Strand pairing and greasy contacts on a bacterial acyltransferase: working through a minibinder one substitution at a time

The target is an acyltransferase from Lactococcus lactis, possibly only one domain of it, and the binder is a 94-residue minibinder. The structures and the binding effects described here are all computed predictions; nothing has been measured.

Target sequence: MGEDNLWSTGIVIRASDGHQIFDNKSGRLKNKSRPIVIGNHVWVGANATILKGSVIANDSIVGNSAVVAKEFQESNVAIAGNPGKVVGQDISWLRVLII

Starting binder sequence: SPIRIEPDGFDLSFQIGPLDVRLVLRLINHRGDREIIVRVVNLRTGEVLEQRSIARRDQPGPRRHEFVFRFADGSTLTVTVTLDDDDLEIRINH

The two are predicted to dock like this:
């Protein structure tokens, strides 16, 4: 239920863009509000940004300073960069207490 | 079950890095109601260590809400929630 998630410092979550964006070809609104979904046992690294419409599946890692802006439906992945991309697959992480 | 975050409301819970606490953040931003609850829970015991809340109905007020929690070891946790009509930003710092 998200209760096994671990978040570092400097985390920013934005569930909307604040202003409307339109596609010039179709005339359609491009930036509708979309929910953010974060699975169980997710580690969010320092200074990461999670934007609207993002999905982070179970057991995954968001790397330091990553900008997550799309759906990552695959579990057990490491996501890094801006924009966020899968940089590792079939990984696991465990919380290690650090004093 | 997964965490689902939407601009008009959510419940959010996660463990905070080096702190031995869980943060619970609930927001309602719907139809003139605005309620923010921030609860700091001892990770090991489940004891509610601190809770802050703001409730606003049909009144103008600041868009930015800052909740600062100080712990016995001198560390701090800051939760900042910025709300606008259809804009939501959450910042977590410790």
């Amino acid at each position: 239920m998200g209760e096994d998630n671990l978040w570092s410092t400097g985390i920013v979550i934005r569930a909307s863009d604040g202003h409307q964006i339109f596609d010039n070809k179709s005339g359609r609104l491009k930036n509708k509000s979309r929910p953010i979904v974060i699975g169980n046992h997710v580690w969010v690294g320092a200074n990461a940004t999670i934007l609207k419409g993002s999905v982070i599946a179970n057991d995954s890692i968001v790397g330091n300073s990553a900008v997550v802006a799309k759906e990552f439906q695959e579990s057990n992945v490491a996501i890094a960069g801006n924009p966020g991309k899968v940089v590792g697959q079939d990984i696991s992480w465990l919380r290690v207490l650090i004093i | 079950s997964p965490i689902r975050i939407e601009p008009d409301g959510f419940d959010l819970s996660f463990q905070i890095g080096p702190l031995d606490v869980r943060l619970v953040l609930r927001l309602i931003n719907h139809r003139g109601d605005r309620e923010i609850i921030v609860r700091v829970v001892n990770l090991r015991t489940g004891e509610v260590l601190e809770q802050r809340s703001i409730a606003r109905r049909d009144q103008p007020g600041p868009r930015r809400h800052e909740f600062v929690f100080r712990f016995a070891d001198g560390s701090t946790l800051t939760v900042t929630v910025t709300l606008d009509d259809d804009d939501l930003e959450i910042r977590i710092n410790h």

The chemical problem here is that the site combines two different demands. The target offers strand backbone at Asn5 to Trp7, Gly10 to Ala15 and Ile36 to Ile38, which needs hydrogen-bonding partners. Around it sit apolar side chains (Trp7, Ile11, Val12, Ile13, Ile36) and two positive ones, Arg14 and Arg95. In the starting model, binder strand 1 pairs with the target around Ile36 to Ile38, strand 2 with Asn5 and Trp7, and strand 8 with Gly10 to Ala15. The question at each position is which side chain suits both the pairing and the surface beside it.

The first variant is Ile5→Leu. Binder Ile5 sits in strand 1, against target Ile13 and Ile36, and pairs with the backbone of Ile36. The substitution renders the binder far less potent at binding the target, by prediction. Leu5 keeps the pairing and the Ile36 contact but loses Ile13. Leu is just as greasy, so the likely issue is shape: its branch sits further out along the chain. The template stays as it was.

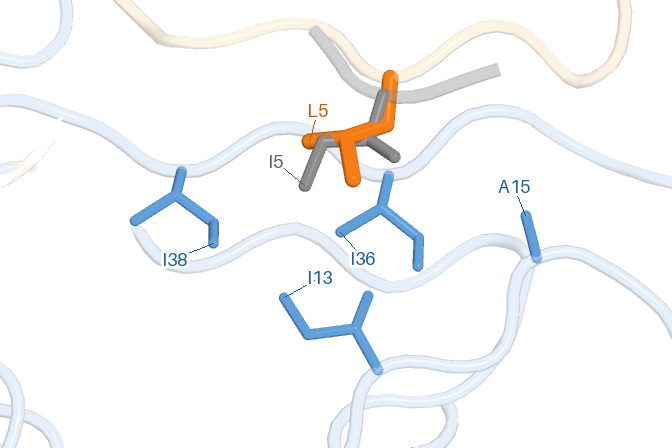
Close-up of Ile5→Leu, old side chain gray and new one orange, with target Ile13, Ala15, Ile36 and Ile38 in blue. Only one of the repeated predictions is pictured each time, with dashes for its possible hydrogen bonds; the text goes by what most predictions agree on, which may be fewer bonds.

Next come three substitutions together: Ile3→Val, Ile5→Thr and Leu43→Phe. Ile3 rests on target Gly2 and pairs with Ile38, Ile5 is as described above, and Leu43 is a loop residue just grazing Arg95. The combination is predicted to weaken binding to the target. The whole pose shifts; Thr5 gains a side-chain hydrogen bond to the backbone of Ile36 but no longer reaches Ile13, and Val3 loses Gly2. Less apolar surface along strand 1 may be the cause, though the three changes can't be separated. The template is unchanged.

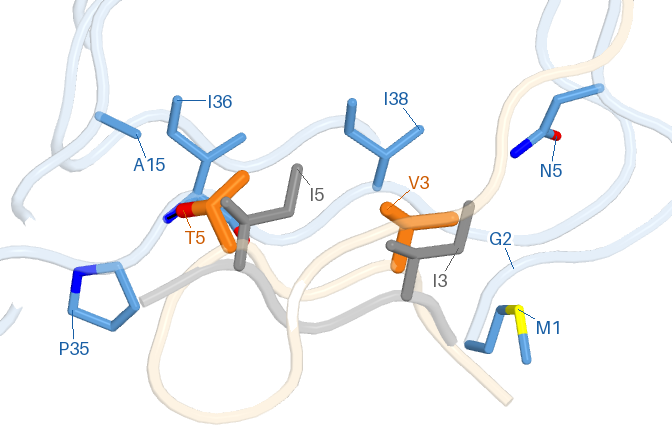
Close-up of Ile3→Val and Ile5→Thr, with target Met1, Gly2, Asn5, Ala15, Pro35, Ile36 and Ile38.

Ile92→Glu is a single change in strand 8, where Ile92 lies against target Trp7 and pairs with the backbone of Gly10 and Ile11. The effect of this substitution on predicted binding is strongly detrimental. The model no longer places the binder with any confidence, so there are no new contacts to read. A plausible reason is that a negative charge is poorly tolerated where an apolar chain met an aromatic ring. The template carries on without it.

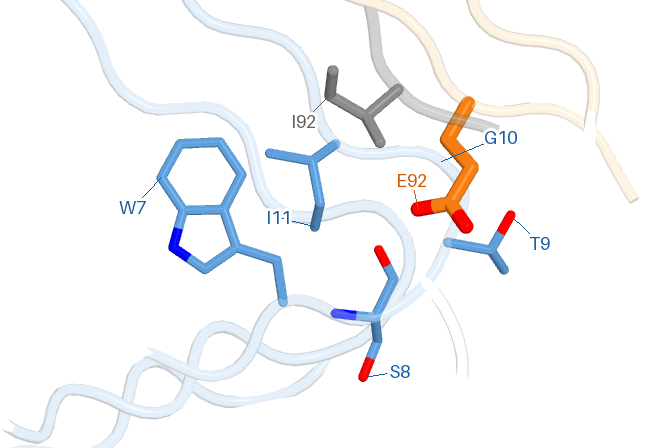
Close-up of Ile92→Glu, the variant laid onto the earlier design's pose, with target Trp7, Ser8, Thr9, Gly10 and Ile11.

Two residues back in the same strand is Ile90→Leu. Ile90 pairs with the backbone of target Ile13, while its side chain makes no steady contact with the target. The prediction is a binder far less potent at binding the target. Oddly, Leu90 keeps the pairing and even adds a contact with Ile13. Since the interface looks no poorer at this position, the cost may lie inside the binder, where a differently shaped side chain could fit badly. The template still has Ile90.

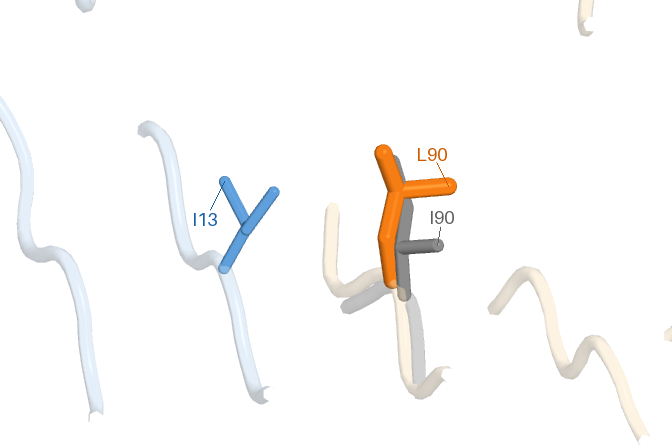
Close-up of Ile90→Leu, with target Ile13.

Asp85→Gly falls in the loop before strand 8, in a run of four Asp residues (84 to 87). Asp85 has no steady contact with the target. This substitution is predicted to strengthen binding to the target. Gly85 touches nothing either, and the only listed change is that Pro7 loses Ala15, so the contacts don't explain the gain. Less repulsion among crowded negative charges is one possibility. Gly85 is now part of the template.

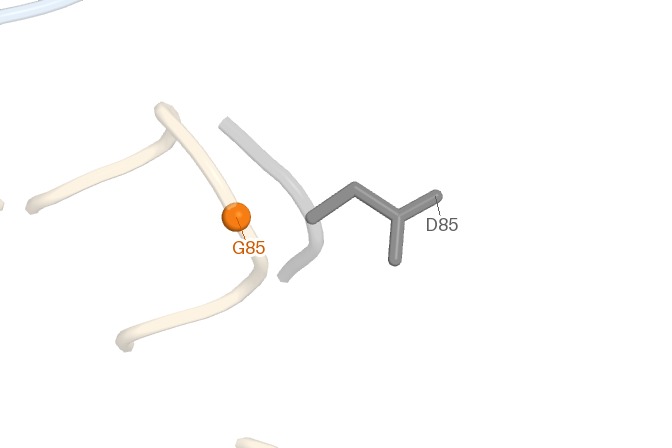
Close-up of Asp85→Gly, with no target residue near enough to be drawn.

On that template, Ser13→Arg changes a strand 2 residue that makes only slight contact with target Asn5. The predicted effect on binding is neutral. Arg13 does reach target Met1, and Ile16 gains Ser8, but His94 loses its side-chain contacts with Ser8. The new contact and the lost ones may simply offset each other. Ser13 stays in the template.

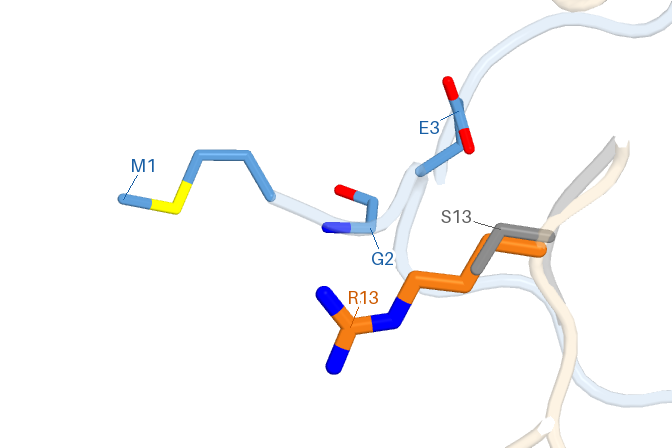
Close-up of Ser13→Arg, with target Met1, Gly2 and Glu3.

A triple variant follows: Leu12→Ile, Gln15→Lys and Asp86→Glu. Leu12 lies on target Trp7. Gln15 pairs with the backbone of Asn5 and Trp7, covers Leu6 and hydrogen-bonds to Arg95. Asp86 lightly touches Ser16 and Ser33. Together they render the binder far less potent in the model. Ile12 keeps Trp7 and Glu86 gains Gly18, but Lys15 loses the strand pairing and nearly all of Arg95. Two positive charges facing each other would plausibly repel, though the other changes may contribute. None is carried forward.

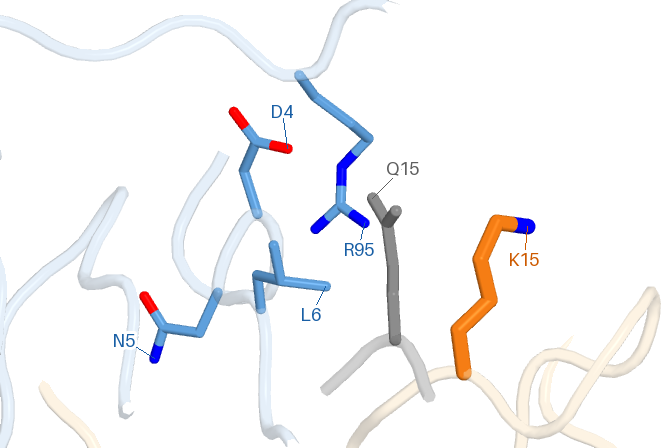
Close-up of Gln15→Lys, with target Asp4, Asn5, Leu6 and Arg95.

Gln15 changes again in Gln15→Asn, His30→Asp and Pro62→Thr; the latter two positions are loop residues away from the target. This set is predicted to leave binding to the target unchanged. Asn15 keeps both backbone pairings while losing Leu6 and Arg95. The shorter side chain is still polar and uncharged, which may be enough to preserve the pairing. The template keeps Gln15, His30 and Pro62.

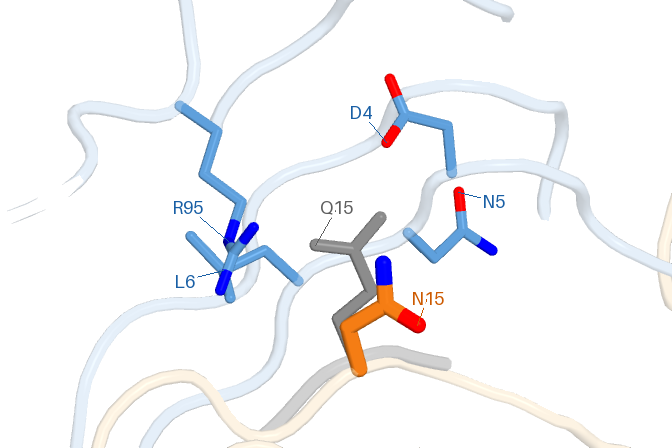
Close-up of Gln15→Asn, with target Asp4, Asn5, Leu6 and Arg95.

Another triple is Leu12→Lys, Gln15→Glu and His94→Tyr. Leu12 and Gln15 have the roles already described; His94, near the C-terminus, contacts Ser8 and Thr9 and hydrogen-bonds to their backbone. The predicted effect on binding is severely detrimental. Glu15 forms a salt bridge with Arg95 yet loses the strand pairing, Lys12 leaves Trp7, and Ile92 loses Trp7 too. Tyr94 still holds Ser8 and Thr9. One salt bridge probably doesn't repay the lost pairing and apolar contact, but the blame can't be divided. The template is untouched.

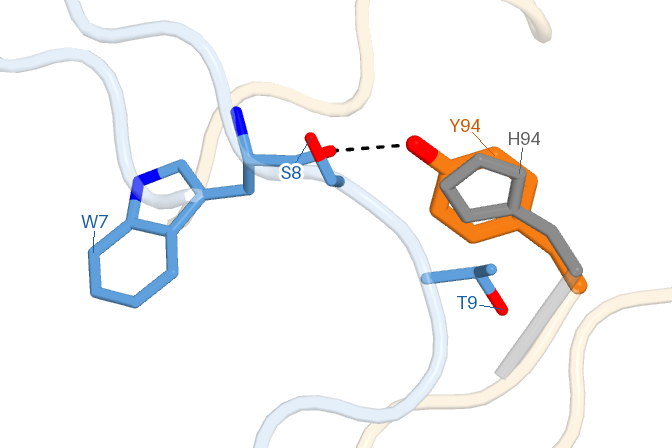
Close-up of His94→Tyr, with target Trp7, Ser8 and Thr9.

Arg4→Lys, Asp86→Leu and Ile90→Leu are combined next. Arg4 rests on target Pro35, Asp86 skims Ser16 and Ser33, and Ile90 pairs with Ile13. The model expects a binder far less potent at binding the target. Lys4 keeps Pro35 and Leu90 again touches Ile13, while Leu12 loses Trp7. Ile90→Leu alone already had a large cost, so it may account for much of this one; the other two remain unresolved. The template doesn't change.

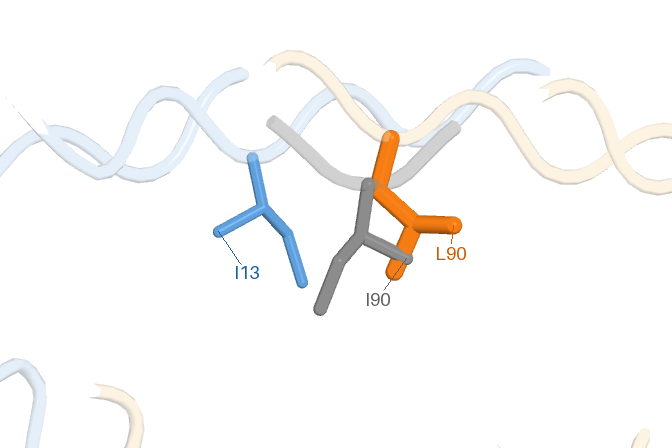
Close-up of Ile90→Leu in the combined variant, with target Ile13.

Ser13→Arg returns alongside Gly9→Arg and Leu25→Ser. Ser13 barely meets Asn5, and Gly9 and Leu25 have no steady target contact. Together they are predicted to strengthen binding to the target. Arg13 reaches Met1 and its backbone bonds to Trp7; Asp11 and Arg22 also gain Met1, though Leu12 loses Trp7. Ser13→Arg alone was neutral on this same template, so the gain probably needs Gly9→Arg, Leu25→Ser or the combination. All three join Gly85 in the template.

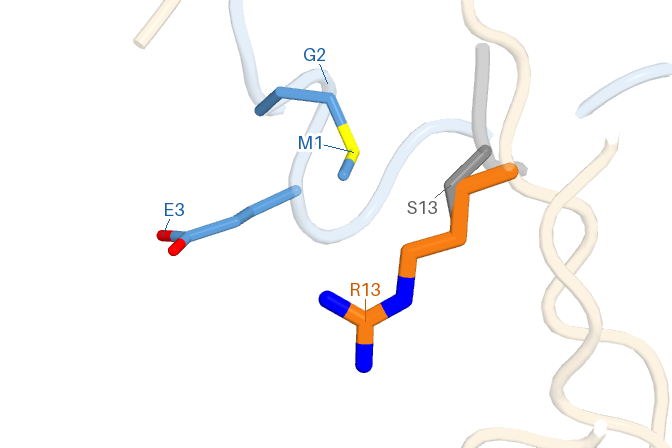
Close-up of Ser13→Arg in the combined variant, with target Met1, Gly2 and Glu3.

Ile90→Gln takes the same strand 8 position from apolar to polar. Ile90 still pairs with the backbone of Ile13. The effect on predicted binding is, once more, heavily detrimental. Gln90 keeps that pairing, so the backbone bond isn't what fails. Together with the Leu result, this suggests that the Ile side chain matters for its shape as well as its greasiness. Ile90 remains.

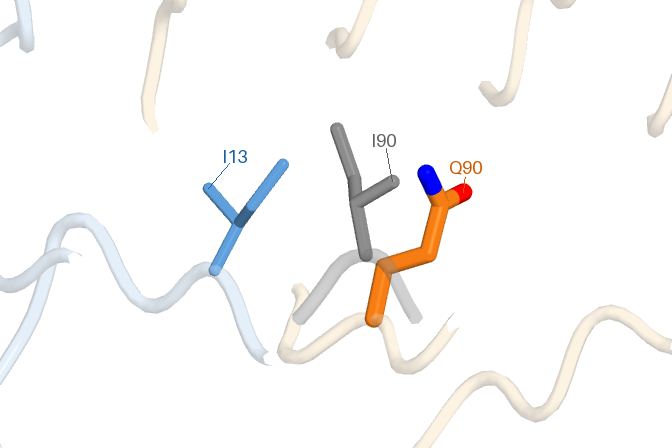
Close-up of Ile90→Gln, with target Ile13.

Asp11→Met is in strand 2, where Asp11 touches target Met1. It is predicted to weaken binding to the target greatly. Met11 still touches Met1, and Leu12 regains Trp7, but Arg13 loses both Met1 and its backbone bond to Trp7. The apolar side chain may be displacing Arg13, although those losses hardly seem to account for so large a drop. Asp11 stays.

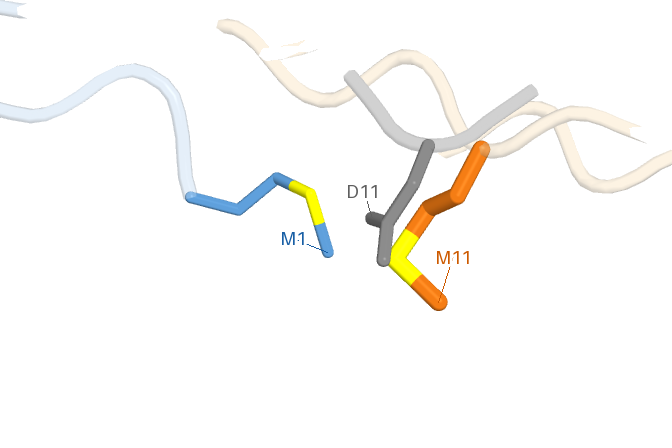
Close-up of Asp11→Met, with target Met1.

Arg13→Pro, Arg31→Leu and Glu89→Thr come as a set. Arg13 contacts Met1 and bonds to Trp7 through its backbone, Arg31 is away from the target, and Glu89 lies along Val12 and Arg14. The model finds the binder neither more nor less potent at binding the target. Pro13 still touches Met1, Gln15 recovers its pairing with Asn5 and Trp7, and Thr89 keeps only faint contacts. Gains in strand 2 may balance the loss of a negative side chain beside Arg14. The template keeps all three original residues.

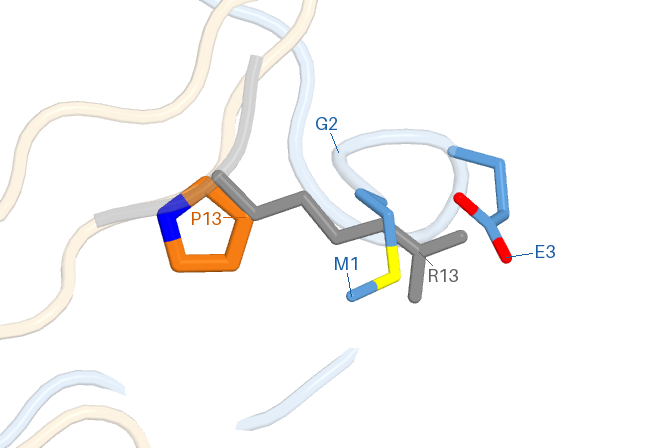
Close-up of Arg13→Pro, with target Met1, Gly2 and Glu3.

Ile5→Asp puts a charge at the strand 1 position where Ile5 meets Ile13 and pairs with Ile36. The prediction is that binding to the target is drastically weakened. The pose shifts, Asp5 ends up just grazing Gln20, and Ile3 loses its pairing with Ile38. A negative charge is a poor match for this apolar patch, which probably helps to explain the lost arrangement. Ile5 stays in the template.

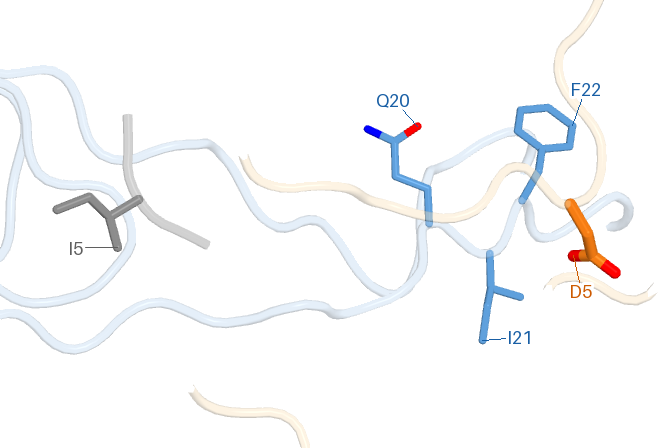
Close-up of Ile5→Asp, the old binder laid onto the new pose, with target Gln20, Ile21 and Phe22.

Arg34→Leu lies in strand 4, where Arg34 has no steady contact with the target. The predicted effect on binding is favorable. Leu34 doesn't touch the target either, but Leu12 returns to Trp7, Phe14 to Asn5, and Gln15 to its pairing with Asn5. Asp11 loses Met1 in exchange. Any benefit must be indirect, and the contacts don't show how it travels. Leu34 joins the template.

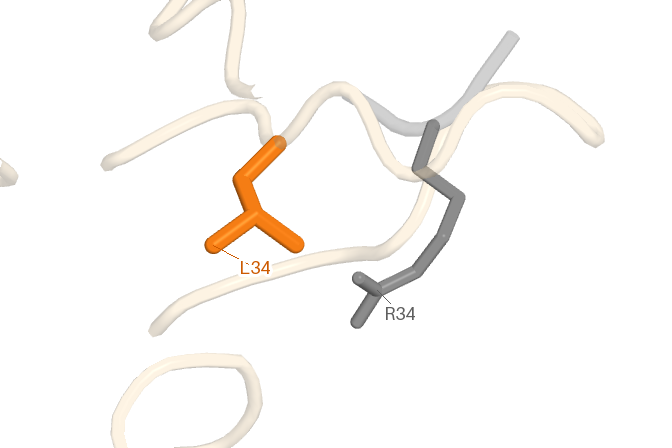
Close-up of Arg34→Leu, the old binder laid onto the new pose, with no target residue near enough to be drawn.

The overall best design therefore carries Asp85→Gly, Gly9→Arg, Ser13→Arg, Leu25→Ser and Arg34→Leu, and is predicted to bind far more strongly than the starting one.

Final binder sequence: SPIRIEPDRFDLRFQIGPLDVRLVSRLINHRGDLEIIVRVVNLRTGEVLEQRSIARRDQPGPRRHEFVFRFADGSTLTVTVTLDGDDLEIRINH

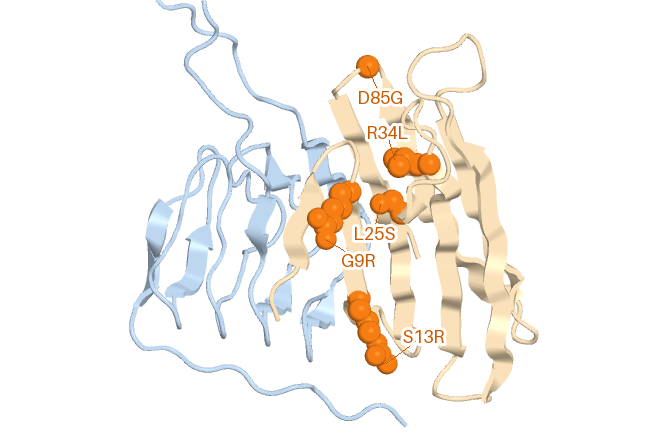
The whole final complex, target pale blue and binder pale orange, with the side chains that differ from the start as orange spheres.

What do the predictions favor on this target? First, keep the strand pairing and the apolar side chains beside it. Ile5 belongs against Ile13 and Ile36: Leu and Asp each cost a lot alone, and Thr appears in a weaker combination. Ile90 tolerates neither Leu nor Gln, even with its backbone bond intact. Ile92 should stay apolar against Trp7, since Glu is badly received. Leu12 also covers Trp7, but its replacements were only tried in company, so its own weight is uncertain.

At position 15, a neutral polar side chain looks safest. Gln and Asn both keep the pairing with Asn5 and Trp7, while Lys and Glu appear only in much weaker combinations that lose it. Position 13 is more forgiving: Ser, Arg and Pro are all compatible with similar predicted binding. Asp11 is worth keeping, at least over Met. Asp87 and Glu89 place negative charge near Arg14, which makes chemical sense, but Asp87 was never varied and Glu89 only within a neutral set.

Finally, don't ignore residues that never touch the target. Asp85→Gly and Arg34→Leu each help in the predictions without a direct contact, and Gly9→Arg with Leu25→Ser may do so too. What to avoid is charge in the apolar strand positions, and the assumption that an extra contact, or one new salt bridge, makes up for a side chain that no longer fits.